Side-chain swaps in a nanobody against a KTSC domain-containing protein

The target is a KTSC domain-containing protein from Salisediminibacterium.

Target sequence: MEQTTIRDGYFDHLKFDDSNKQLHVRFSSGKYFLHYEVNKFDYIGLLSSSQMRRYYEDTILKKYPPEDMKN

Starting nanobody, numbered sequentially rather than by an antibody scheme: QVQLVESGGGLVRPGGSLRLSCAASGSVFKVLNMGWYRQAPGKQRELVARIYNGDLTAYADSVKGRFTISRDNAKNAVYLQMNSLKPEDTAVYYCNAVVRGGVMLEYWGQGTQVTVSS

Here is the predicted structure of the unmutated complex.
């Protein structure tokens, strides 16, 4: 599992579990979403984007509906 | 189309440090990001660290705080500074590059051995 600290006012950090294809998103608000069946290259695309929030909202949220972990 | 050459591996005592280097050549303008993986005997290859454009970095939980990935864009090179090494860090370390094309492709180096032993 890899972890990336963002802290850009929207994201706090991301964790990606390549073995299970799961993307964990902790937001600056404290919200926590878990995305299932996430393709590795969509995750890499997110982190390679110059506008990570837009990529996340336009690609990840639409393609991989999250579970709100409410923790 | 991209060749990766690692260097810097070796034998070191627990608590010691090593610095790995990886240079990319060939079609380097297509490289999106570079990173390091490792594989210990009997285990699956695992991510160690990756660096993206804009110097955003990702680390495996097991190395965070001890290892630092960095790059030199002019040389198309990536480095892994490994501090506070433990016997558990013993593995072959592989340089990895992800390249943009019609589809994304991965390229791997040949690997460099890191051994942490008394």
């Amino acid at each position: 599992m890899e972890q990336t600290t963002i802290r850009d006012g929207y994201f706090d950090h991301l964790k990606f579990d390549d073995s299970n294809k799961q993307l964990h998103v902790r937001f600056s608000s404290g919200k926590y979403f878990l995305h299932y069946e996430v393709n590795k290259f969509d995750y890499i695309g997110l982190l390679s984007s110059s506008q990570m929030r837009r990529y996340y909202e336009d690609t990840i949220l639409k393609k991989y509906p999250p579970e709100d972990m409410k923790n | 189309q991209v060749q990766l050459v690692e260097s810097g591996g070796g034998l070191v005592r627990p608590g010691g440090s090593l610095r790995l280097s990886c240079a990319a050549s060939g079609s380097v303008f297509k490289v999106l990001n570079m990173g390091w993986y490792r594989q210990a005997p009997g285990k699956q290859r695992e991510l160690v660290a990756r660096i993206y454009n804009g110097d955003l970095t990702a680390y495996a939980d097991s190395v965070k705080g001890r290892f630092t990935i960095s790059r030199d864009n002019a040389k198309n090179a990536v480095y892994l500074q490994m501090n506070s090494l433990k016997p558990e860090d013993t593995a072959v370390y592989y340089c990895n590059a992800v390249v943009r094309g019609g589809v994304m492709l991965e390229y791997w180096g040949q690997g460099t051995q890191v051994t942490v032993s008394s």

Every structure here is a computer model, and every effect on binding is predicted from such models rather than measured.

The first round swaps Y52F in the binder's CDR2, and the variant is predicted to bind far better. Y52 hydrogen bonds to target E2 and rests against target I44 and L47. F52 gives up the hydrogen bond, keeps the packing and adds target Y43. Elsewhere, binder R50 forms a salt bridge with E2, binder Y37 hydrogen bonds to target K40, and binder N33 meets I44, while binder L56 leaves target L47. Removing the hydroxyl probably lets the ring settle against a hydrophobic helix face and frees E2 for a charged partner. This variant becomes the incumbent, the design on which further swaps are made.

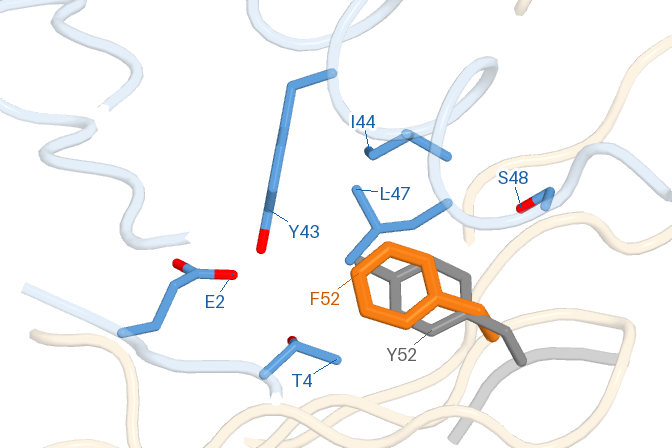
Y52F, with the old side chain gray, the new one orange, and target residues including E2, Y43, I44 and L47 blue. Here and below, any dashes link polar atoms that lie close in one sampled model; a bond that most other predictions lack is treated as absent in the text.

G54T, also in CDR2, comes out ahead in the prediction. Glycine has no steady contact here, whereas threonine hydrogen bonds to the backbone of target L47 and lies against target S48. Binder N53 now reaches S48 and binder L56 regains target L47, though binder N33 slips from I44. A small hydroxyl side chain seems to fasten the loop to the helix. T54 is kept.

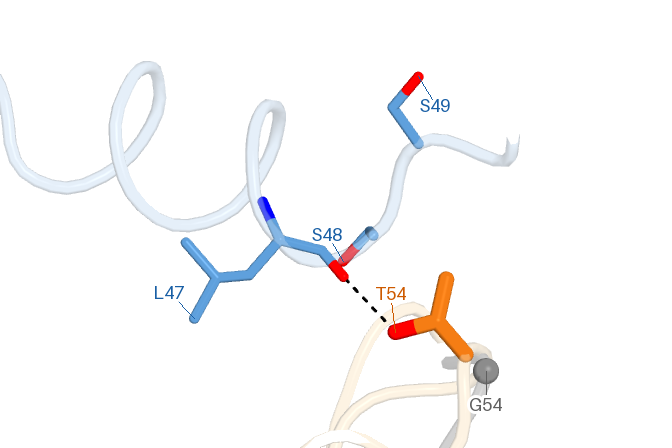
G54T beside target L47, S48 and S49.

Next door, N53G is predicted to weaken binding greatly. N53 leans on target S48, but the glycine variant cannot be placed reliably on the target, so its contacts are unknown. Glycine may make CDR2 too flexible to hold its neighbours in position. The incumbent stands.

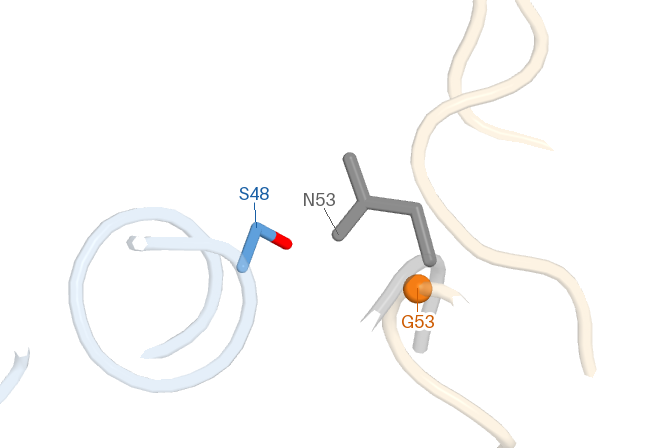
N53G laid onto the incumbent's pose, with target S48.

At the same position, N53L is predicted to be harmless. Leucine only grazes target S48, and binder N33 replaces binder L32 against target I44. Since neither the amide nor close packing seems necessary, the trouble with glycine more likely concerns loop shape. With no gain, N53 stays.

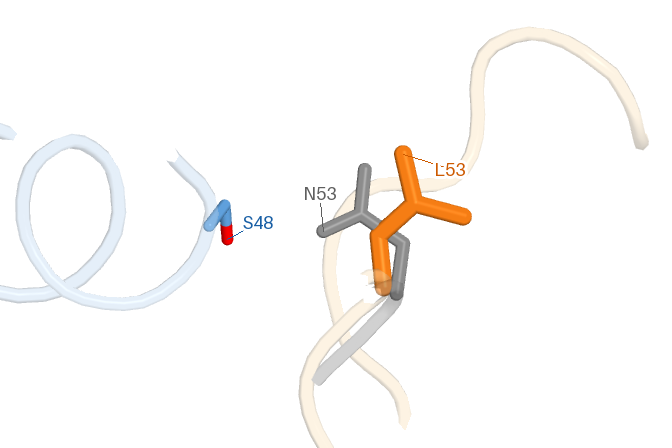
N53L next to target S48.

F52N comes out far behind in the prediction. The incumbent's ring covers target Y43, I44 and L47, while the variant yields no trustworthy arrangement of the complex. A short polar amide is presumably a poor cover for this patch, in line with the preference for phenylalanine over the more polar tyrosine. F52 remains.

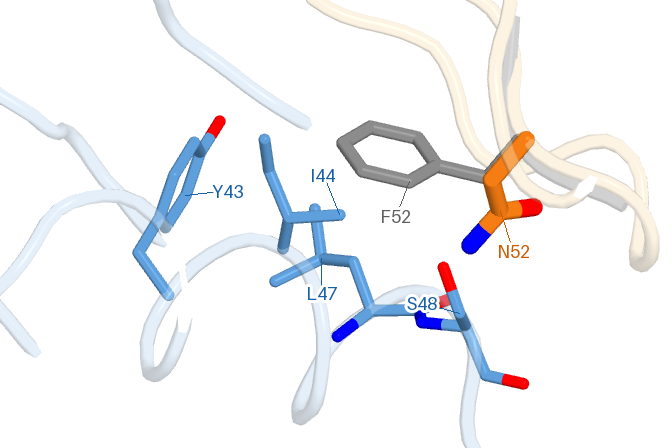
F52N overlaid on the incumbent's pose, with target Y43, I44, L47 and S48.

The CDR2 swap Y59I leaves predicted binding about the same. Both residues hydrogen bond through their backbone to the backbone of Q3, in a target strand, which likely explains why the side chain matters little. Binder D61 gains a backbone bond with target M1, while binder R50 loses its salt bridge and F52 loses target Y43. The swap is not adopted.

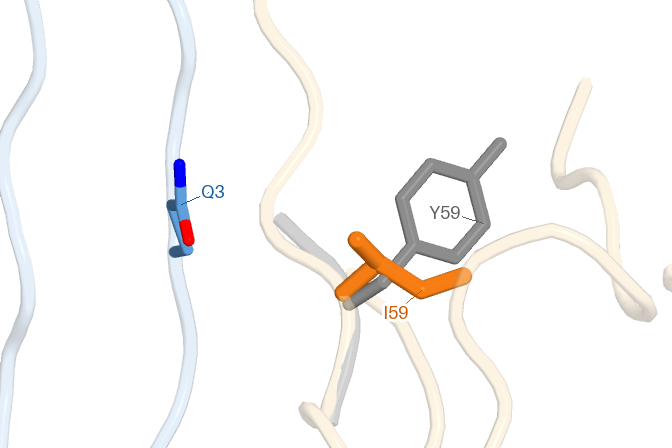
Y59I alongside target Q3.

In CDR3, M104S is predicted to be very harmful. Methionine lies against target F41, and with serine the model finds no dependable binding position. The aromatic ring probably needs a long nonpolar partner, which serine is too short and polar to provide. The incumbent keeps M104.

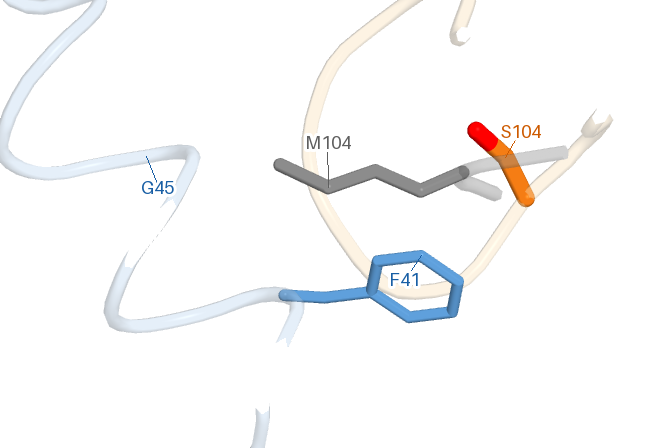
M104S superimposed on the incumbent's pose, with target F41 and G45.

With V98F, also in CDR3, the nanobody is predicted to bind worse. Valine fits against target F41 and I44. Phenylalanine touches these and target K40, and binder R50 and M104 also meet I44. However, binder L32 loses target I44, F52 loses target Y43, and N53 loses target S48. The larger ring appears to buy local contact by disturbing the fit elsewhere, so V98 stays.

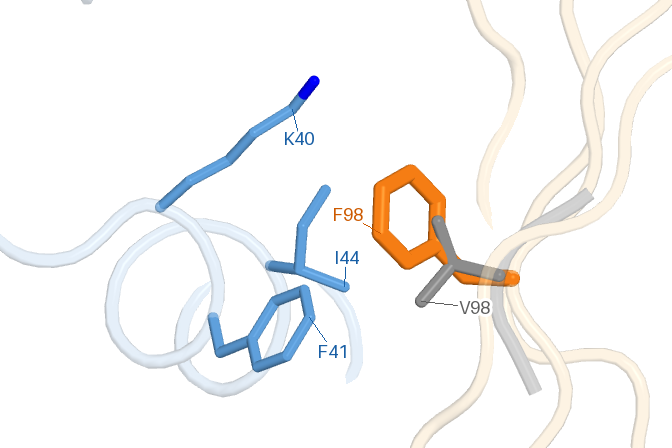
V98F among target K40, F41 and I44.

T54S makes no appreciable difference to the prediction. Serine preserves both the hydrogen bond to the target L47 backbone and the contact with target S48. Binder L56 picks up target I6, and binder N53 leaves S48. The hydroxyl shared by serine and threonine, and absent from glycine, looks like the useful feature. T54 is retained.

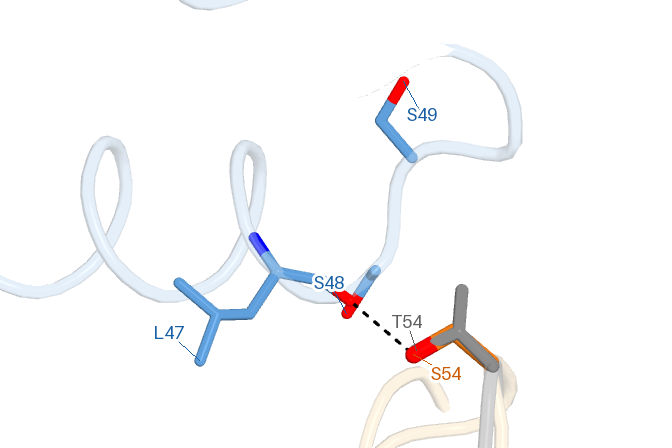
T54S near target L47, S48 and S49.

A58Q, in CDR2, is predicted to weaken binding sharply. Alanine sits against target E2, whereas glutamine hydrogen bonds to target T4 and Y43. Meanwhile binder Y37 loses its bond to target K40, F52 parts from target Y43, and binder L56 parts from target M52. The site probably has little spare room, and new hydrogen bonds do not repay the disruption. The swap is dropped.

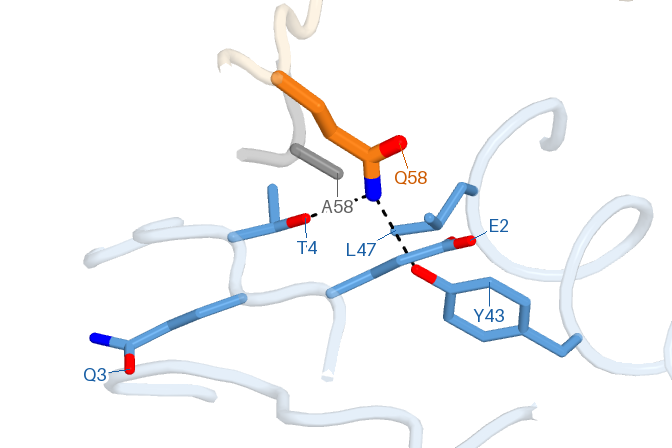
A58Q with target E2, Q3, T4, Y43 and L47.

The neighbouring swap T57E is predicted to be helpful. Old and new residues make the same backbone hydrogen bond to target T4, so the contacts do not explain the gain. E57 joins the incumbent.

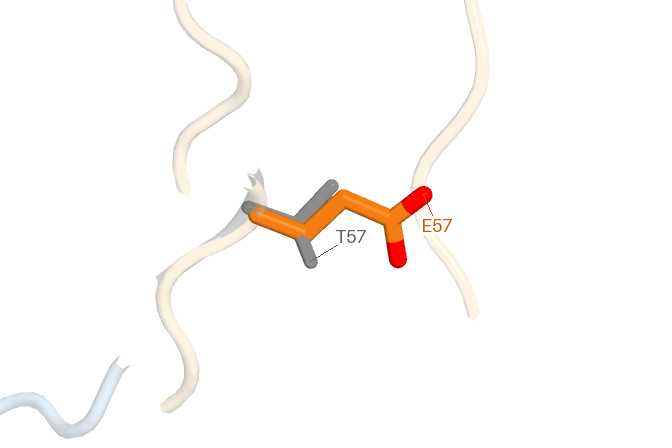
T57E, with no target residue near enough to draw.

L105A in CDR3 comes out level in the prediction. Neither side chain makes steady contact with the target, so this position seems to contribute little despite adjoining M104. L105 stays.

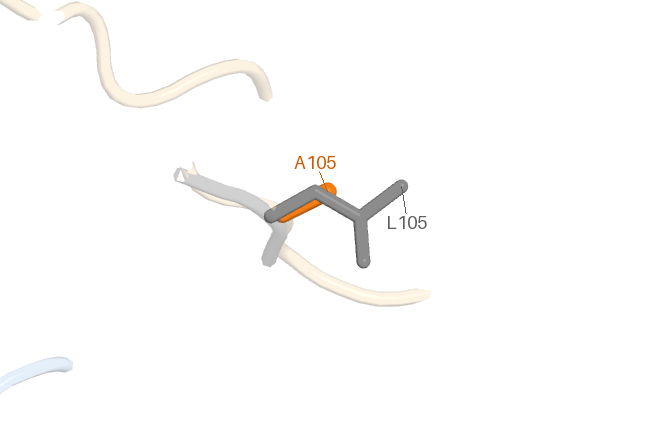
L105A, with no target residue within drawing range.

The next round pairs F52M/L56P in CDR2, and the variant is predicted to bind much worse. In the incumbent, F52 covers target Y43, I44 and L47, and L56 touches target T4, L47 and M52. The variant has no reliable placement. Methionine lacks the flat ring, and proline shortens the side chain's reach while restricting the backbone. Either or both could be responsible, and neither is carried forward.

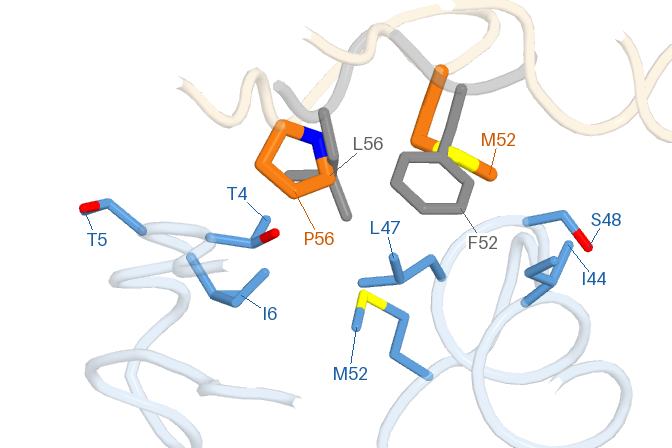
Binder swaps F52M/L56P, with target residues including T4, I44, L47 and M52.

In CDR1, L32M is predicted to be neutral. Leucine contacts target I44 and S48. Methionine loses I44 but stays against S48 and hydrogen bonds to it through its own backbone, apparently an even trade. The incumbent is unchanged.

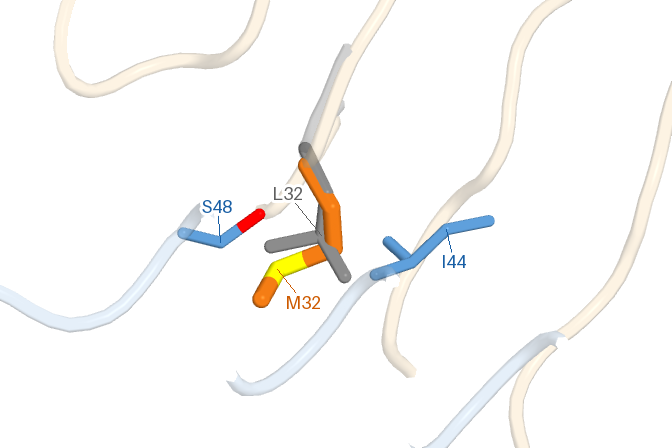
L32M beside target I44 and S48.

N33A/G102Y, which alters CDR1 and CDR3 together, comes out far ahead in the prediction. Binder position 33 only brushes target I44 before and after, and position 102 has no steady target contact as glycine or tyrosine. The contacts leave this gain unexplained, and neither swap is tested alone, so neither can take the credit. Both enter the incumbent.

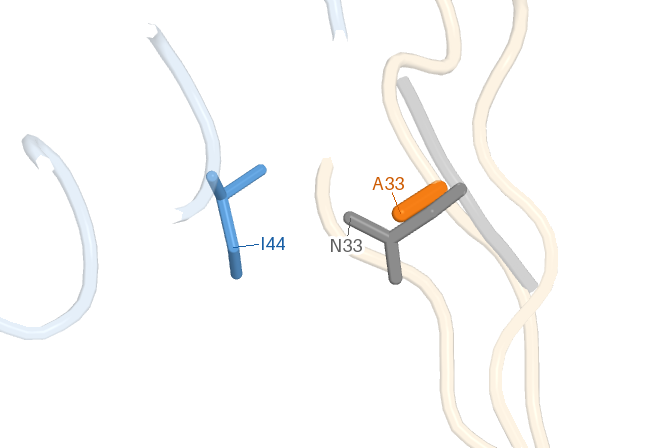
N33A next to target I44.

L32I leaves predicted binding essentially unchanged. In the current incumbent, leucine touches only target S48, and isoleucine adds target I44. Taken with the methionine result, this suggests that several nonpolar side chains of similar size serve equally well here. L32 stays.

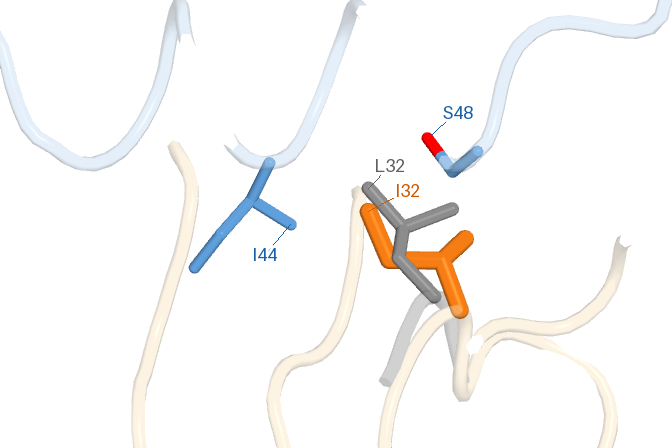
L32I with target I44 and S48.

The best design overall carries N33A/Y52F/G54T/T57E/G102Y and is predicted to bind far better than the starting nanobody.

Its sequence: QVQLVESGGGLVRPGGSLRLSCAASGSVFKVLAMGWYRQAPGKQRELVARIFNTDLEAYADSVKGRFTISRDNAKNAVYLQMNSLKPEDTAVYYCNAVVRGYVMLEYWGQGTQVTVSS

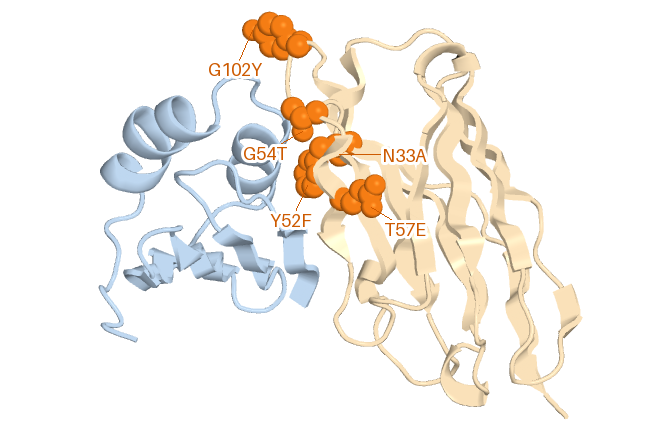
The whole final complex, with the target pale blue, the binder pale orange, and side chains that differ from the start as orange spheres.

Against this target, the predictions favor well-fitted nonpolar cover for the helical surface formed by F41, Y43, I44 and L47. On the binder, that means phenylalanine at 52, a compact valine at 98 and a long nonpolar side chain such as methionine at 104, with L56 spanning target helix and strand. They also favor a small hydroxyl residue at 54 to bond with the target L47 backbone, and a small residue at 58 beside target E2.

Polar contacts surround this core in the model. Binder R50 pairs with target E2, binder Y37 and E106 engage target K40, and the binder backbone at 57 and 59 bonds to target T4 and Q3, respectively. E57 and the A33/Y102 pair are favored too, although their contacts do not show why. Binder positions 32, 59 and 105 tolerate the swaps tried.

The predictions disfavor short polar residues at binder positions 52 and 104, glycine at 53, the F52M/L56P combination, and added bulk at 58 or 98, even when the larger side chain makes new contacts of its own.